# Designing a minibinder for a mixed helical face of a RidA family protein

The target is a RidA family protein from a Gammaproteobacteria bacterium. Nothing described here was made or tested in a laboratory: structures, contacts and effects on binding are all computed predictions.

Target sequence: MRPLLLLILTWLLTSPALADQHVQHIVSEQAAALRLPFSDGVQVGNIIFMSGTLGVTPADFKLVSGGITTETHQIFANMKALLASQNASLSDIFKCTVMMRDIAEWPKFNEIYVTYFPGDKPARSAFGANGLALGAAVEMECWATAGSD

Starting design, a 93-residue minibinder: GKLTIKEDDEDGVRIAFIEDDDGDEMFVLDVDNLIVFKEKDDDKLHVILADGTLLTFDTEGWEFDDDFLEKVVDLLEENGIDIPEKIEKYVNR

The two are predicted to dock like this:
């Protein structure tokens, strides 16, 4: 009887640790080279939390010209690349927050936005802000699942 | 706004022509690591490459007609931009 109790206690003490919900930081080579003070995204469990994304070219972190139209397409390209590096796609996005320098540009933003979500749409908040980094017209923060094929 | 989308879920190809109530139109091609976009009244076609590089091409006189996708593909090929084979079924060559 005591040998079995020692085996049970030893088994409990040597059992695999409970899986930790690690924060996995996603940092592109470009973000690391520029020493940006944030990750491109983080993963906790099966959820990817992407940083607010600007319409910048990744190599030099320069805002593209052309205002909200060009910036919005560039944002989606940048999010698509980040998600692809994590074996995910735009269809795995379930929540976005959209920050606009000028809320009057909402209709033009929406025309572009819907082309990237032709089926089910993510949950969304959108609002005007008193300026964005780099003088951007738009910034988007989206969250996605990591479990898509 | 009115949205017309031509899509193939099996291949992950998304081609969209969007028309709003004022008749303004926009083209988007979203496939693999390539995004191409153009507004109808803009004489520029924009291409975002896999590395996020934005290229802009002059398309003066282009219309959203039956030859438009072929012109896009020809332009990309002329500039050494790889085009996923899966978009060929949308191009009448």
């Amino acid at each position: 009887m005591r040998p079995l109790l020692l085996l049970i206690l030893t088994w409990l003490l040597t059992s695999p640790a409970l899986a930790d919900q690690h924060v996995q930081h996603i940092v592109s080579e470009q973000a690391a080279a520029l020493r940006l003070p944030f990750s491109d995204g983080v993963q906790v469990g099966n959820i990817i939390f992407m940083s607010g994304t600007l319409g910048v070219t990744p190599a030099d972190f320069k805002l593209v010209s052309g205002g909200i139209t060009t910036e919005t397409h560039q944002i989606f390209a940048n999010m698509k690349a980040l998600l692809a590096s994590q074996n995910a796609s735009l269809s795995d996005i379930f929540k976005c927050t959209v920050m606009m320098r000028d809320i009057a540009e909402w209709p033009k933003f929406n025309e572009i936005y819907v082309t990237y979500f032709p089926g089910d749409k993510p949950a969304r908040s959108a609002f005007g802000a008193n300026g964005l980094a780099l003088g951007a017209a738009v910034e988007m923060e989206c969250w996605a699942t990591a479990g898509s094929d | 706004g009115k949205l017309t989308i031509k899509e193939d879920d099996e291949d992950g190809v998304r081609i969209a022509f969007i028309e709003d109530d004022d008749g303004d139109e926009m083209f988007v091609l979203d496939v693999d690591n390539l995004i191409v976009f153009k507004e109808k009244d803009d004489d520029k076609l924009h291409v975002i490459l896999a590395d996020g590089t934005l290229l802009t091409f002059d398309t003066e006189g282009w219309e959203f007609d039956d030859d438009f996708l072929e012109k896009v593909v020809d332009l990309l090929e002329e500039n050494g931009i790889d085009i996923p084979e899966k978009i060929e079924k949308y191009v009448n060559r």

The site poses a mixed chemical problem. Target helices supply small polar and apolar groups (Thr69, Thr70, His73, Ala77, Ile112, Thr115), the ring of Tyr116, and charges of both signs: Lys80 and Lys108, but also Glu111. Val64, Phe117 and Pro118 lie in loops. A binder must cover the greasy parts while matching the scattered charges and polar groups. The starting design, the first template, meets this with a strongly acidic β-sheet.

## Glutamate 7 to arginine, alanine 16 to valine, glutamate 39 to aspartate

The first round changed three strand residues of the binder: glutamate 7 to arginine, alanine 16 to valine, and glutamate 39 to aspartate. Together they were predicted to be advantageous, and the triple variant became the template. Arg7 still rested on the target's Pro118, as Glu7 had, and Val16 still covered Thr115. Asp39 kept the salt bridge to Lys108 but lost the hydrogen bond and packing at Thr69. The larger apolar side chain at 16 may have helped, but the contacts do not show which replacement mattered.

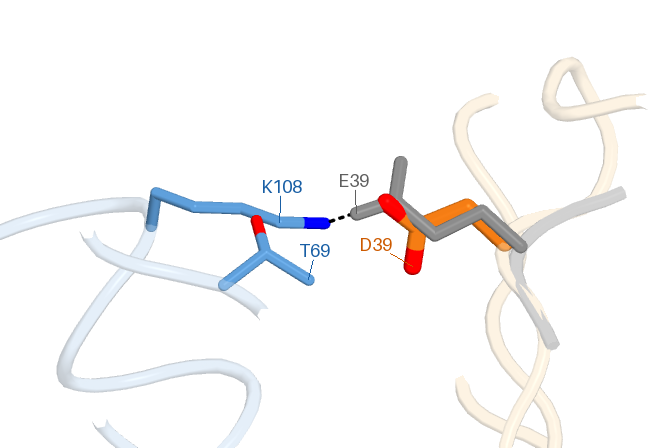
Glutamate 39 to aspartate, with target residues Thr69 and Lys108; the old side chain is gray, the new one orange and the target's residues blue. The close-ups each come from a single predicted structure, whose polar contacts are dashed; only those that persist from model to model count as bonds in the text.

## Threonine 56 to glutamate

Next came threonine 56 to glutamate, on strand 6 of the binder. It was predicted to be tolerated, with no real change, and the template stayed as it was. Neither side chain had a lasting contact with the target, which probably explains the indifference.

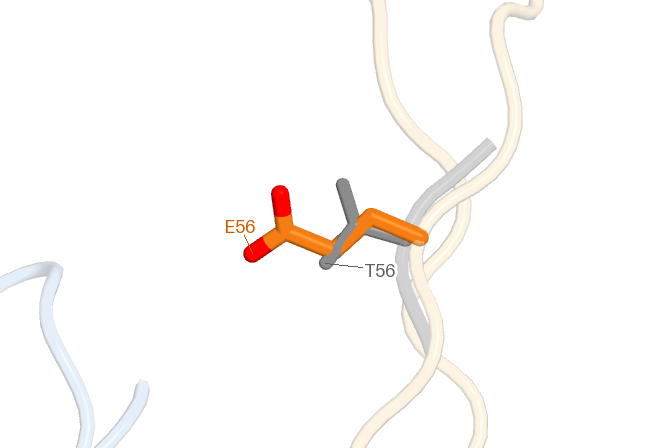
Threonine 56 to glutamate; no target residue is close enough to be drawn.

## Valine 16 to isoleucine

This round replaced valine 16 with isoleucine, on strand 2. The model saw little difference, so valine was retained. Both side chains packed against the target's Thr115; one branched apolar residue seems to do there much what another does.

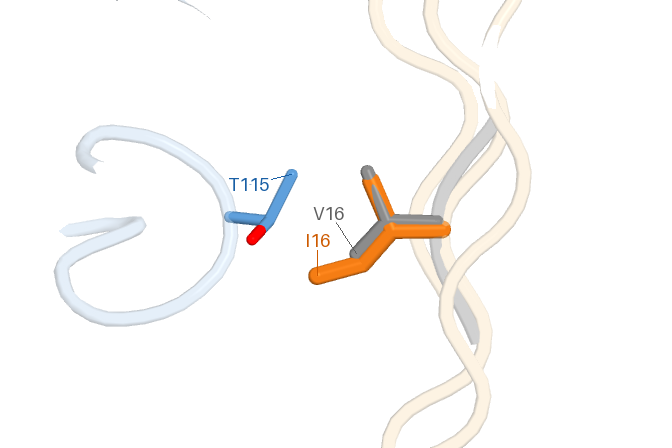
Valine 16 to isoleucine, beside target residue Thr115.

## Arginine 14 to phenylalanine, methionine 26 to lysine, isoleucine 48 to valine

Three strand replacements were combined: arginine 14 to phenylalanine, methionine 26 to lysine, and isoleucine 48 to valine. The variant was far less likely to bind, by the model, and was dropped. In the template, Arg14 lay on Pro118, Met26 on Glu111 and Ile112, and Ile48 on His73, Gln74 and Ala77. The model could not place the variant reliably, so its new contacts are unknown. Putting a charged lysine where methionine met Ile112 may have contributed, but the three effects cannot be separated.

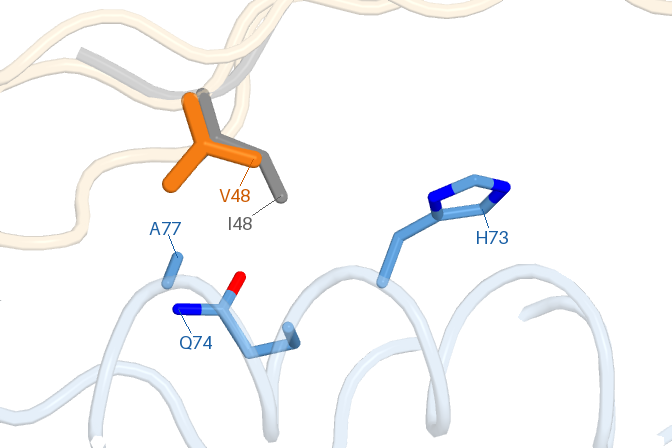
Isoleucine 48 to valine, with target residues His73, Gln74 and Ala77.

## Arginine 7 to glutamine, methionine 26 to glutamine, aspartate 32 to glutamate

Here arginine 7 and methionine 26 both became glutamine, and aspartate 32, in a loop, became glutamate. The set was predicted to be tolerated, neither gaining nor losing appreciably, and the template was unchanged. Gln7 made only slight contact with Pro118, and residue 32 lost its backbone hydrogen bond to Lys80. Gln26 gave up Ile112, but its side chain hydrogen-bonded to the backbone of Glu111. That new polar contact may have offset the losses.

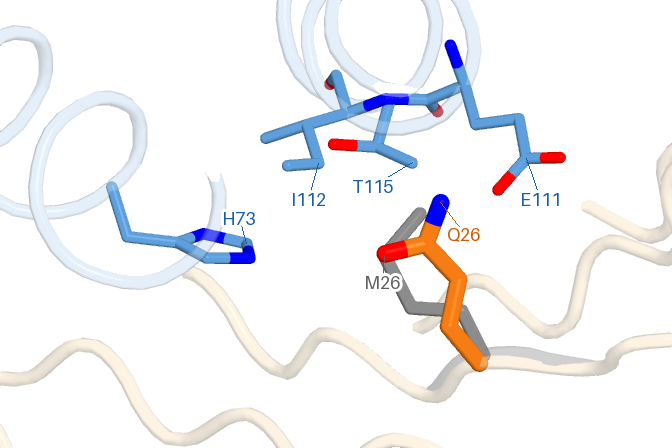
Methionine 26 to glutamine, near target residues His73, Glu111, Ile112 and Thr115.

## Phenylalanine 37 to tyrosine

Phenylalanine 37 to tyrosine, on strand 4, was tested alone. It was predicted to be tolerated, with about the same outlook as the template, which kept its phenylalanine. Phe37 had packed on the target's Thr70 and His73; Tyr37 held on to His73 only, while the binder's Ile5 picked up Pro118. Keeping an aromatic ring against His73 is a plausible reason for the small effect.

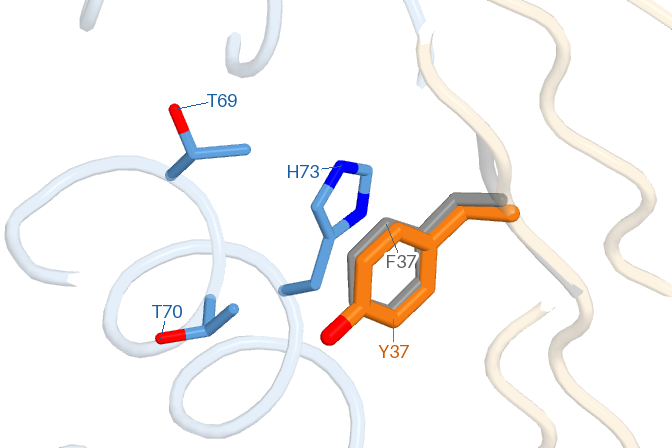
Phenylalanine 37 to tyrosine, with target residues Thr69, Thr70 and His73.

## Leucine 3 to glutamate

Leucine 3 to glutamate altered a loop residue near the binder's start. The prediction barely moved, and the replacement was not carried forward. Neither residue had a steady target contact in this template, so there was little to lose at position 3 itself, although Arg7 came off Pro118.

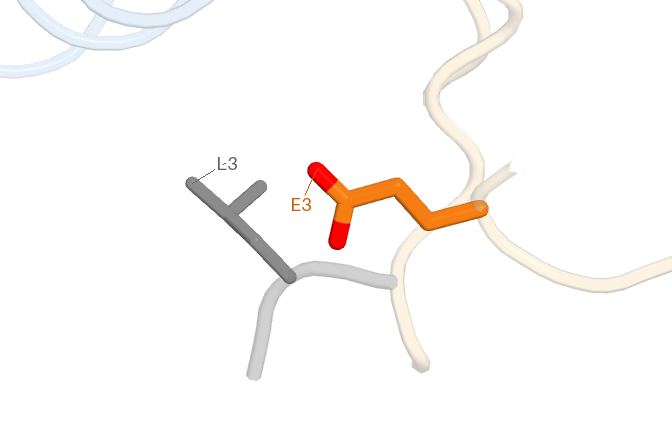
Leucine 3 to glutamate, the old binder laid onto the new pose; no target residue is close enough to be drawn.

## Aspartate 30 to phenylalanine, aspartate 51 to phenylalanine, leucine 54 to valine

This round joined aspartate 30 to phenylalanine, aspartate 51 to phenylalanine, and leucine 54 to valine. It was predicted to be severely damaging, and the template stood. Asp30 had formed a salt bridge with the target's Lys80, Leu54 had covered Val64, and Asp51 had only grazed Pro58. No dependable placement emerged for the variant. Phenylalanine cannot replace the charge pairing of Asp30, a likely but unisolated part of the loss.

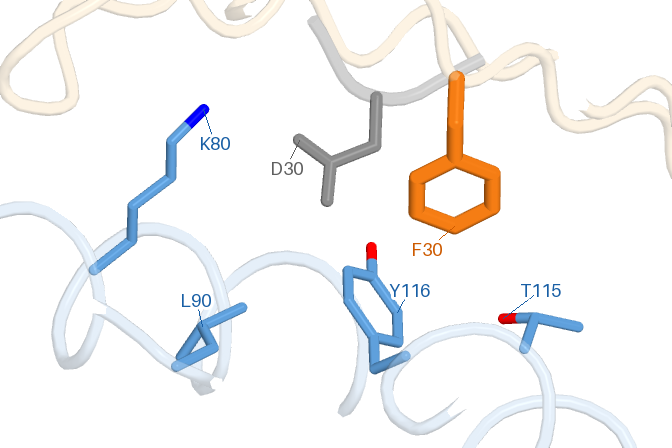
Aspartate 30 to phenylalanine, with target residues Lys80, Leu90, Thr115 and Tyr116.

## Arginine 14 to asparagine

Arginine 14 to asparagine, on strand 2, was a single replacement. It was predicted to be advantageous and became part of the new template. Arg14 had packed on Pro118; the Asn14 side chain instead hydrogen-bonded to the backbone of the target's Thr115. Nearby, the side chain of Arg7 gained hydrogen bonds to the backbones of Val114 and Thr115, and Leu3 settled on Glu111. A smaller polar residue at 14 may suit this polar backbone better than a long charged one.

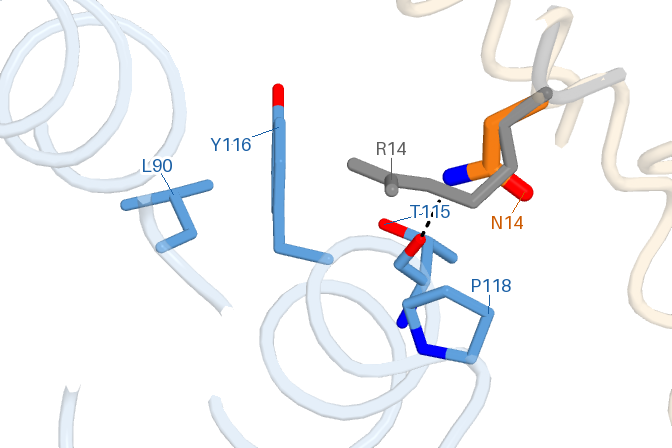
Arginine 14 to asparagine, with target residues Leu90, Thr115, Tyr116 and Pro118.

## Leucine 3 to methionine, aspartate 30 to tyrosine, glycine 52 to tyrosine

Leucine 3 to methionine, aspartate 30 to tyrosine, and glycine 52 to tyrosine were tried together. By the model the variant was much less likely to bind, and it was set aside. Met3 stayed on Glu111. Tyr30 touched Thr115 and Tyr116 and hydrogen-bonded to the backbone of Thr115, but the salt bridge to Lys80 was gone, as was Asn14's hydrogen bond to Thr115. Tyr52 kept the backbone hydrogen bond to Gln74 and added Pro58 and Ala81. The lost charge pairing is a reasonable suspect; the new contacts evidently did not compensate.

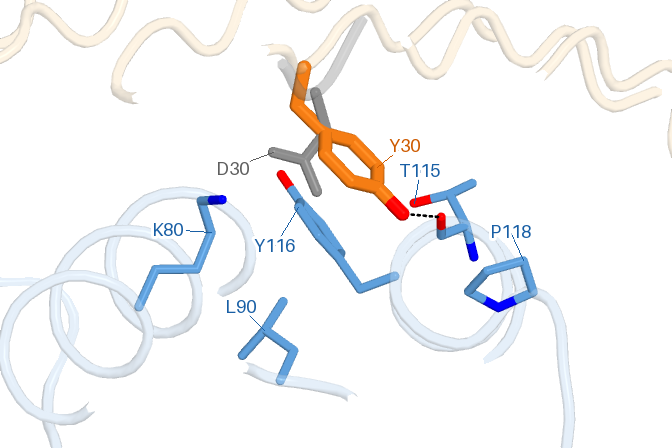
Aspartate 30 to tyrosine, with target residues Lys80, Leu90, Thr115, Tyr116 and Pro118.

## Valine 16 to aspartate, isoleucine 35 to asparagine, isoleucine 48 to threonine

Three apolar strand residues became polar: valine 16 to aspartate, isoleucine 35 to asparagine, and isoleucine 48 to threonine. The combination was predicted to be highly damaging and was not kept. Val16 had packed on Thr115, Ile35 on Ala77 and Tyr116, and Ile48 on His73, Gln74 and Ala77. The variant had no trustworthy pose. Losing apolar surface at all three places probably hurt, though their shares are unknown.

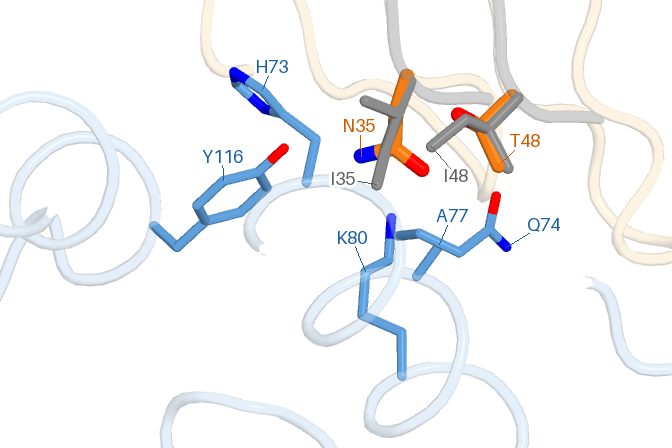
Isoleucine 48 to threonine and isoleucine 35 to asparagine, the variant laid onto the earlier design's pose, with target residues His73, Gln74, Ala77, Lys80 and Tyr116.

## Methionine 26 to isoleucine, leucine 34 to methionine, isoleucine 48 to leucine

This set exchanged one apolar residue for another: methionine 26 to isoleucine, leucine 34 to methionine, and isoleucine 48 to leucine. It was nonetheless predicted to be far worse than the template, which remained in place. Met26 had covered Glu111 and Ile112, Ile48 had covered His73, Gln74 and Ala77, and Leu34 had little contact with Lys80. With no reliable pose for the variant, the contacts do not explain the size of the drop.

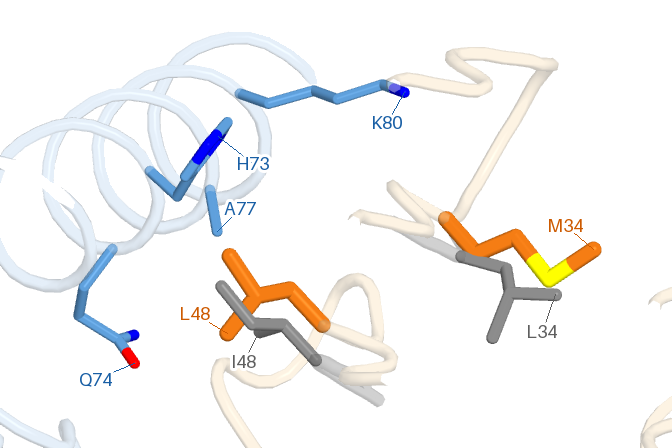
Isoleucine 48 to leucine and leucine 34 to methionine, with target residues His73, Gln74, Ala77 and Lys80.

## Asparagine 14 to leucine

Asparagine 14 to leucine returned to a position already changed. Alone, it was predicted to be damaging, though less drastically than the preceding set, and asparagine stayed. Leu14 packed on Pro118 but lost the hydrogen bond to the backbone of Thr115. Arg7 lost its own bond there, and Asp30 its packing on Tyr116. Leucine's apolar side chain cannot make the hydrogen bond, which probably accounts for some of the decline.

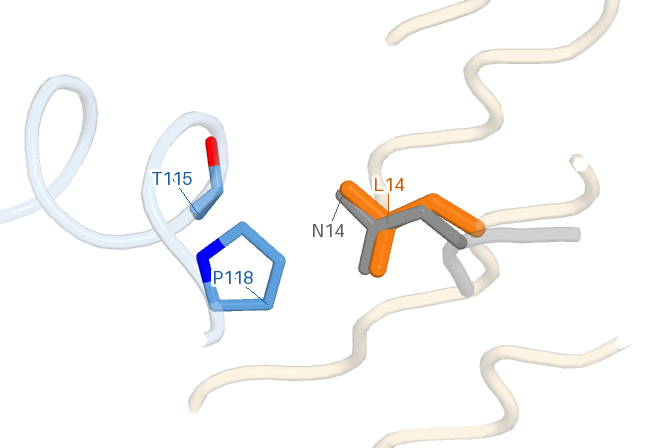
Asparagine 14 to leucine, with target residues Thr115 and Pro118.

## Phenylalanine 37 to leucine

Phenylalanine 37 to leucine was another single replacement. It was predicted to be severely damaging, and phenylalanine was kept. Phe37 packed on Thr70 and His73; the leucine variant could not be placed with confidence. Since tyrosine had been tolerated here, loss of the aromatic ring is the likely cause.

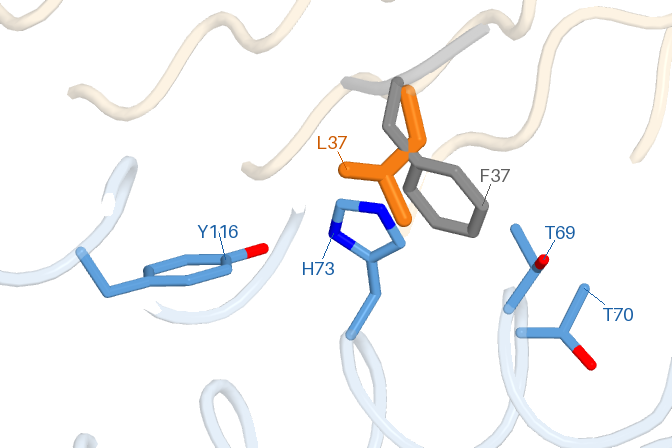
Phenylalanine 37 to leucine, the variant laid onto the earlier design's pose, with target residues Thr69, Thr70, His73 and Tyr116.

## Isoleucine 35 to methionine, phenylalanine 37 to glycine, aspartate 39 to serine

Strand 4 was altered at three points: isoleucine 35 to methionine, phenylalanine 37 to glycine, and aspartate 39 to serine. The model judged the variant much less likely to bind, and the template was untouched. At stake were Ile35's packing on Ala77 and Tyr116, Phe37's on Thr70 and His73, and Asp39's salt bridge with Lys108. The new pose was too uncertain to read. Glycine removes the ring and serine the charge, so both may have contributed.

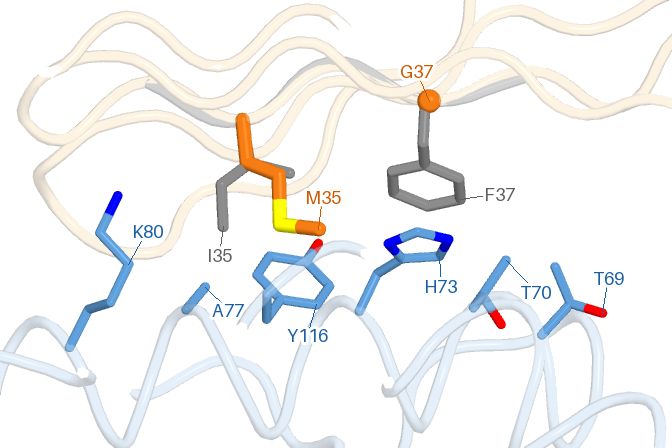
Isoleucine 35 to methionine and phenylalanine 37 to glycine, the variant laid onto the earlier design's pose, with target residues Thr69, Thr70, His73, Ala77, Lys80 and Tyr116.

## Asparagine 33 to serine, aspartate 39 to glutamate, alanine 50 to aspartate

This round combined asparagine 33 to serine and alanine 50 to aspartate, both in loops, with aspartate 39 to glutamate. The set was predicted to be advantageous, and all three replacements entered the template. Glu39, the residue originally present, kept the salt bridge to Lys108 and regained the hydrogen bond and packing at Thr69. Ser33 stayed at the margin of Lys80, and residue 50 had no steady contact before or after. The longer acidic side chain may explain the gain, but it was not tested alone.

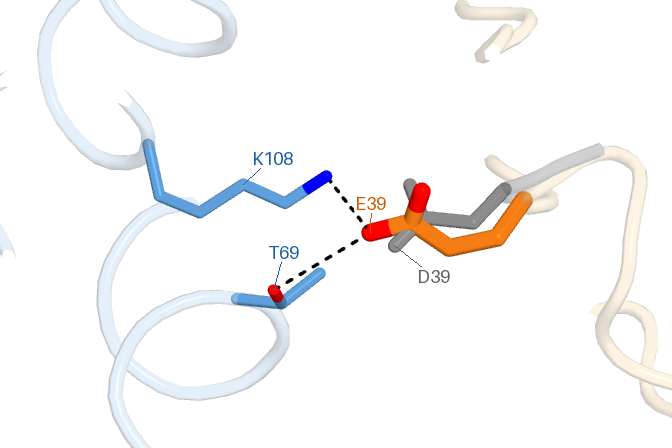
Aspartate 39 to glutamate, with target residues Thr69 and Lys108.

## Leucine 3 to isoleucine, isoleucine 5 to glutamine, methionine 26 to phenylalanine

Leucine 3 to isoleucine, isoleucine 5 to glutamine, and methionine 26 to phenylalanine were introduced together. They were predicted to be strongly damaging and were rejected. Phe26 kept Glu111 and Ile112 and added Thr115. Ile3, however, lost Leu3's contact with Glu111, and Gln5 lost a faint touch on Val114. Arg7 also lost its hydrogen bonds to the backbones of Val114 and Thr115. Those lost polar contacts may outweigh what phenylalanine added, but no single replacement can be blamed.

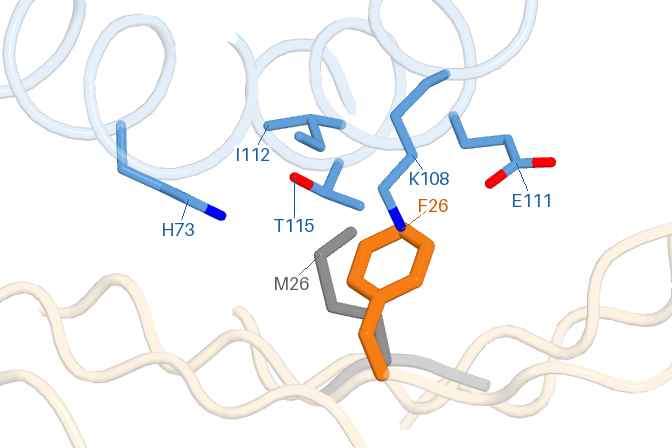
Methionine 26 to phenylalanine, with target residues His73, Lys108, Glu111, Ile112 and Thr115.

## Arginine 7 to isoleucine, valine 28 to serine, phenylalanine 37 to glutamine

This round took arginine 7 to isoleucine, valine 28 to serine, and phenylalanine 37 to glutamine. It was predicted to be severely damaging, leaving the template as it stood. Arg7 had bonded to the backbones of Val114 and Thr115, Val28 had packed on His73, Thr115 and Tyr116, and Phe37 on Thr70 and His73. No firm pose replaced these. Glutamine lacks the ring that position 37 appears to need, but the other two changes may also have cost something.

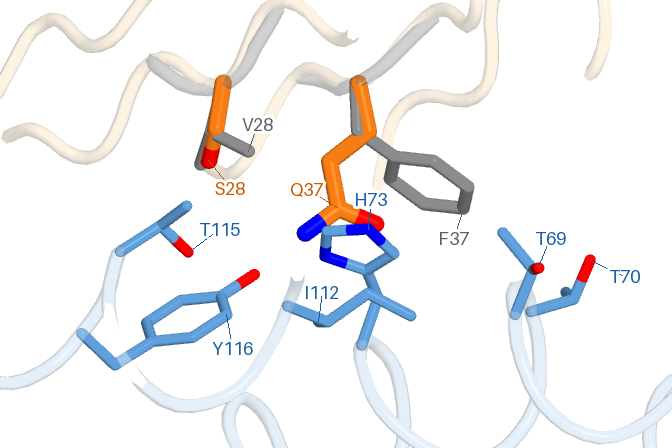
Phenylalanine 37 to glutamine and valine 28 to serine, the variant laid onto the earlier design's pose, with target residues Thr69, Thr70, His73, Ile112, Thr115 and Tyr116.

## The final design

The best design overall was the template left by the round that restored glutamate 39. Relative to the start it carries arginine 7, asparagine 14, valine 16, serine 33 and aspartate 50, and it is predicted to be a far better binder.

Final design: GKLTIKRDDEDGVNIVFIEDDDGDEMFVLDVDSLIVFKEKDDDKLHVILDDGTLLTFDTEGWEFDDDFLEKVVDLLEENGIDIPEKIEKYVNR

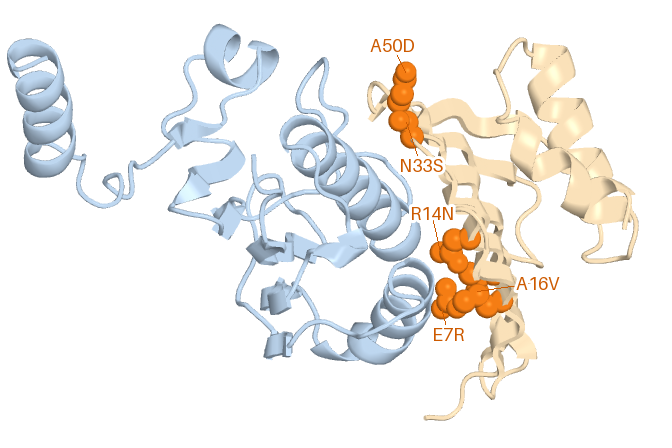
The whole final complex, with the target pale blue, the binder pale orange, and the side chains that differ from the start as orange spheres.

## What this target wants from a binder

The predictions favor an aromatic residue at position 37, against Thr70 and His73. This is the best-supported lesson: tyrosine was tolerated alone, leucine alone was severely damaging, and glycine and glutamine appeared only in failing sets. They also favor asparagine at 14, where its side chain reaches the backbone of Thr115; arginine and leucine, each compared with it directly, were both predicted to be worse.

Around that core, the predictions favor apolar residues at 16, 28, 35 and 48. Valine and isoleucine were interchangeable at 16. At 48, even valine and leucine appeared only in failing sets, so isoleucine is the cautious choice, although no replacement there was tested alone. Position 26 is less clear: glutamine was tolerated in company, while lysine, isoleucine and phenylalanine all came in failing sets.

For charge, the predictions favor an acid at 30 facing Lys80 and one at 39 facing Lys108. Glutamate at 39 also reaches Thr69, but each acid arrived there in a successful set, so the choice between them is unsettled. Aromatic replacements at 30 are best avoided, though neither was isolated. Arginine at 7 is a reasonable choice for the backbones of Val114 and Thr115, but its own contribution was never separated. Asp20 remains close to the target's Glu111, a like-charge pairing that no round examined. Position 56, away from steady contact, appears free to vary.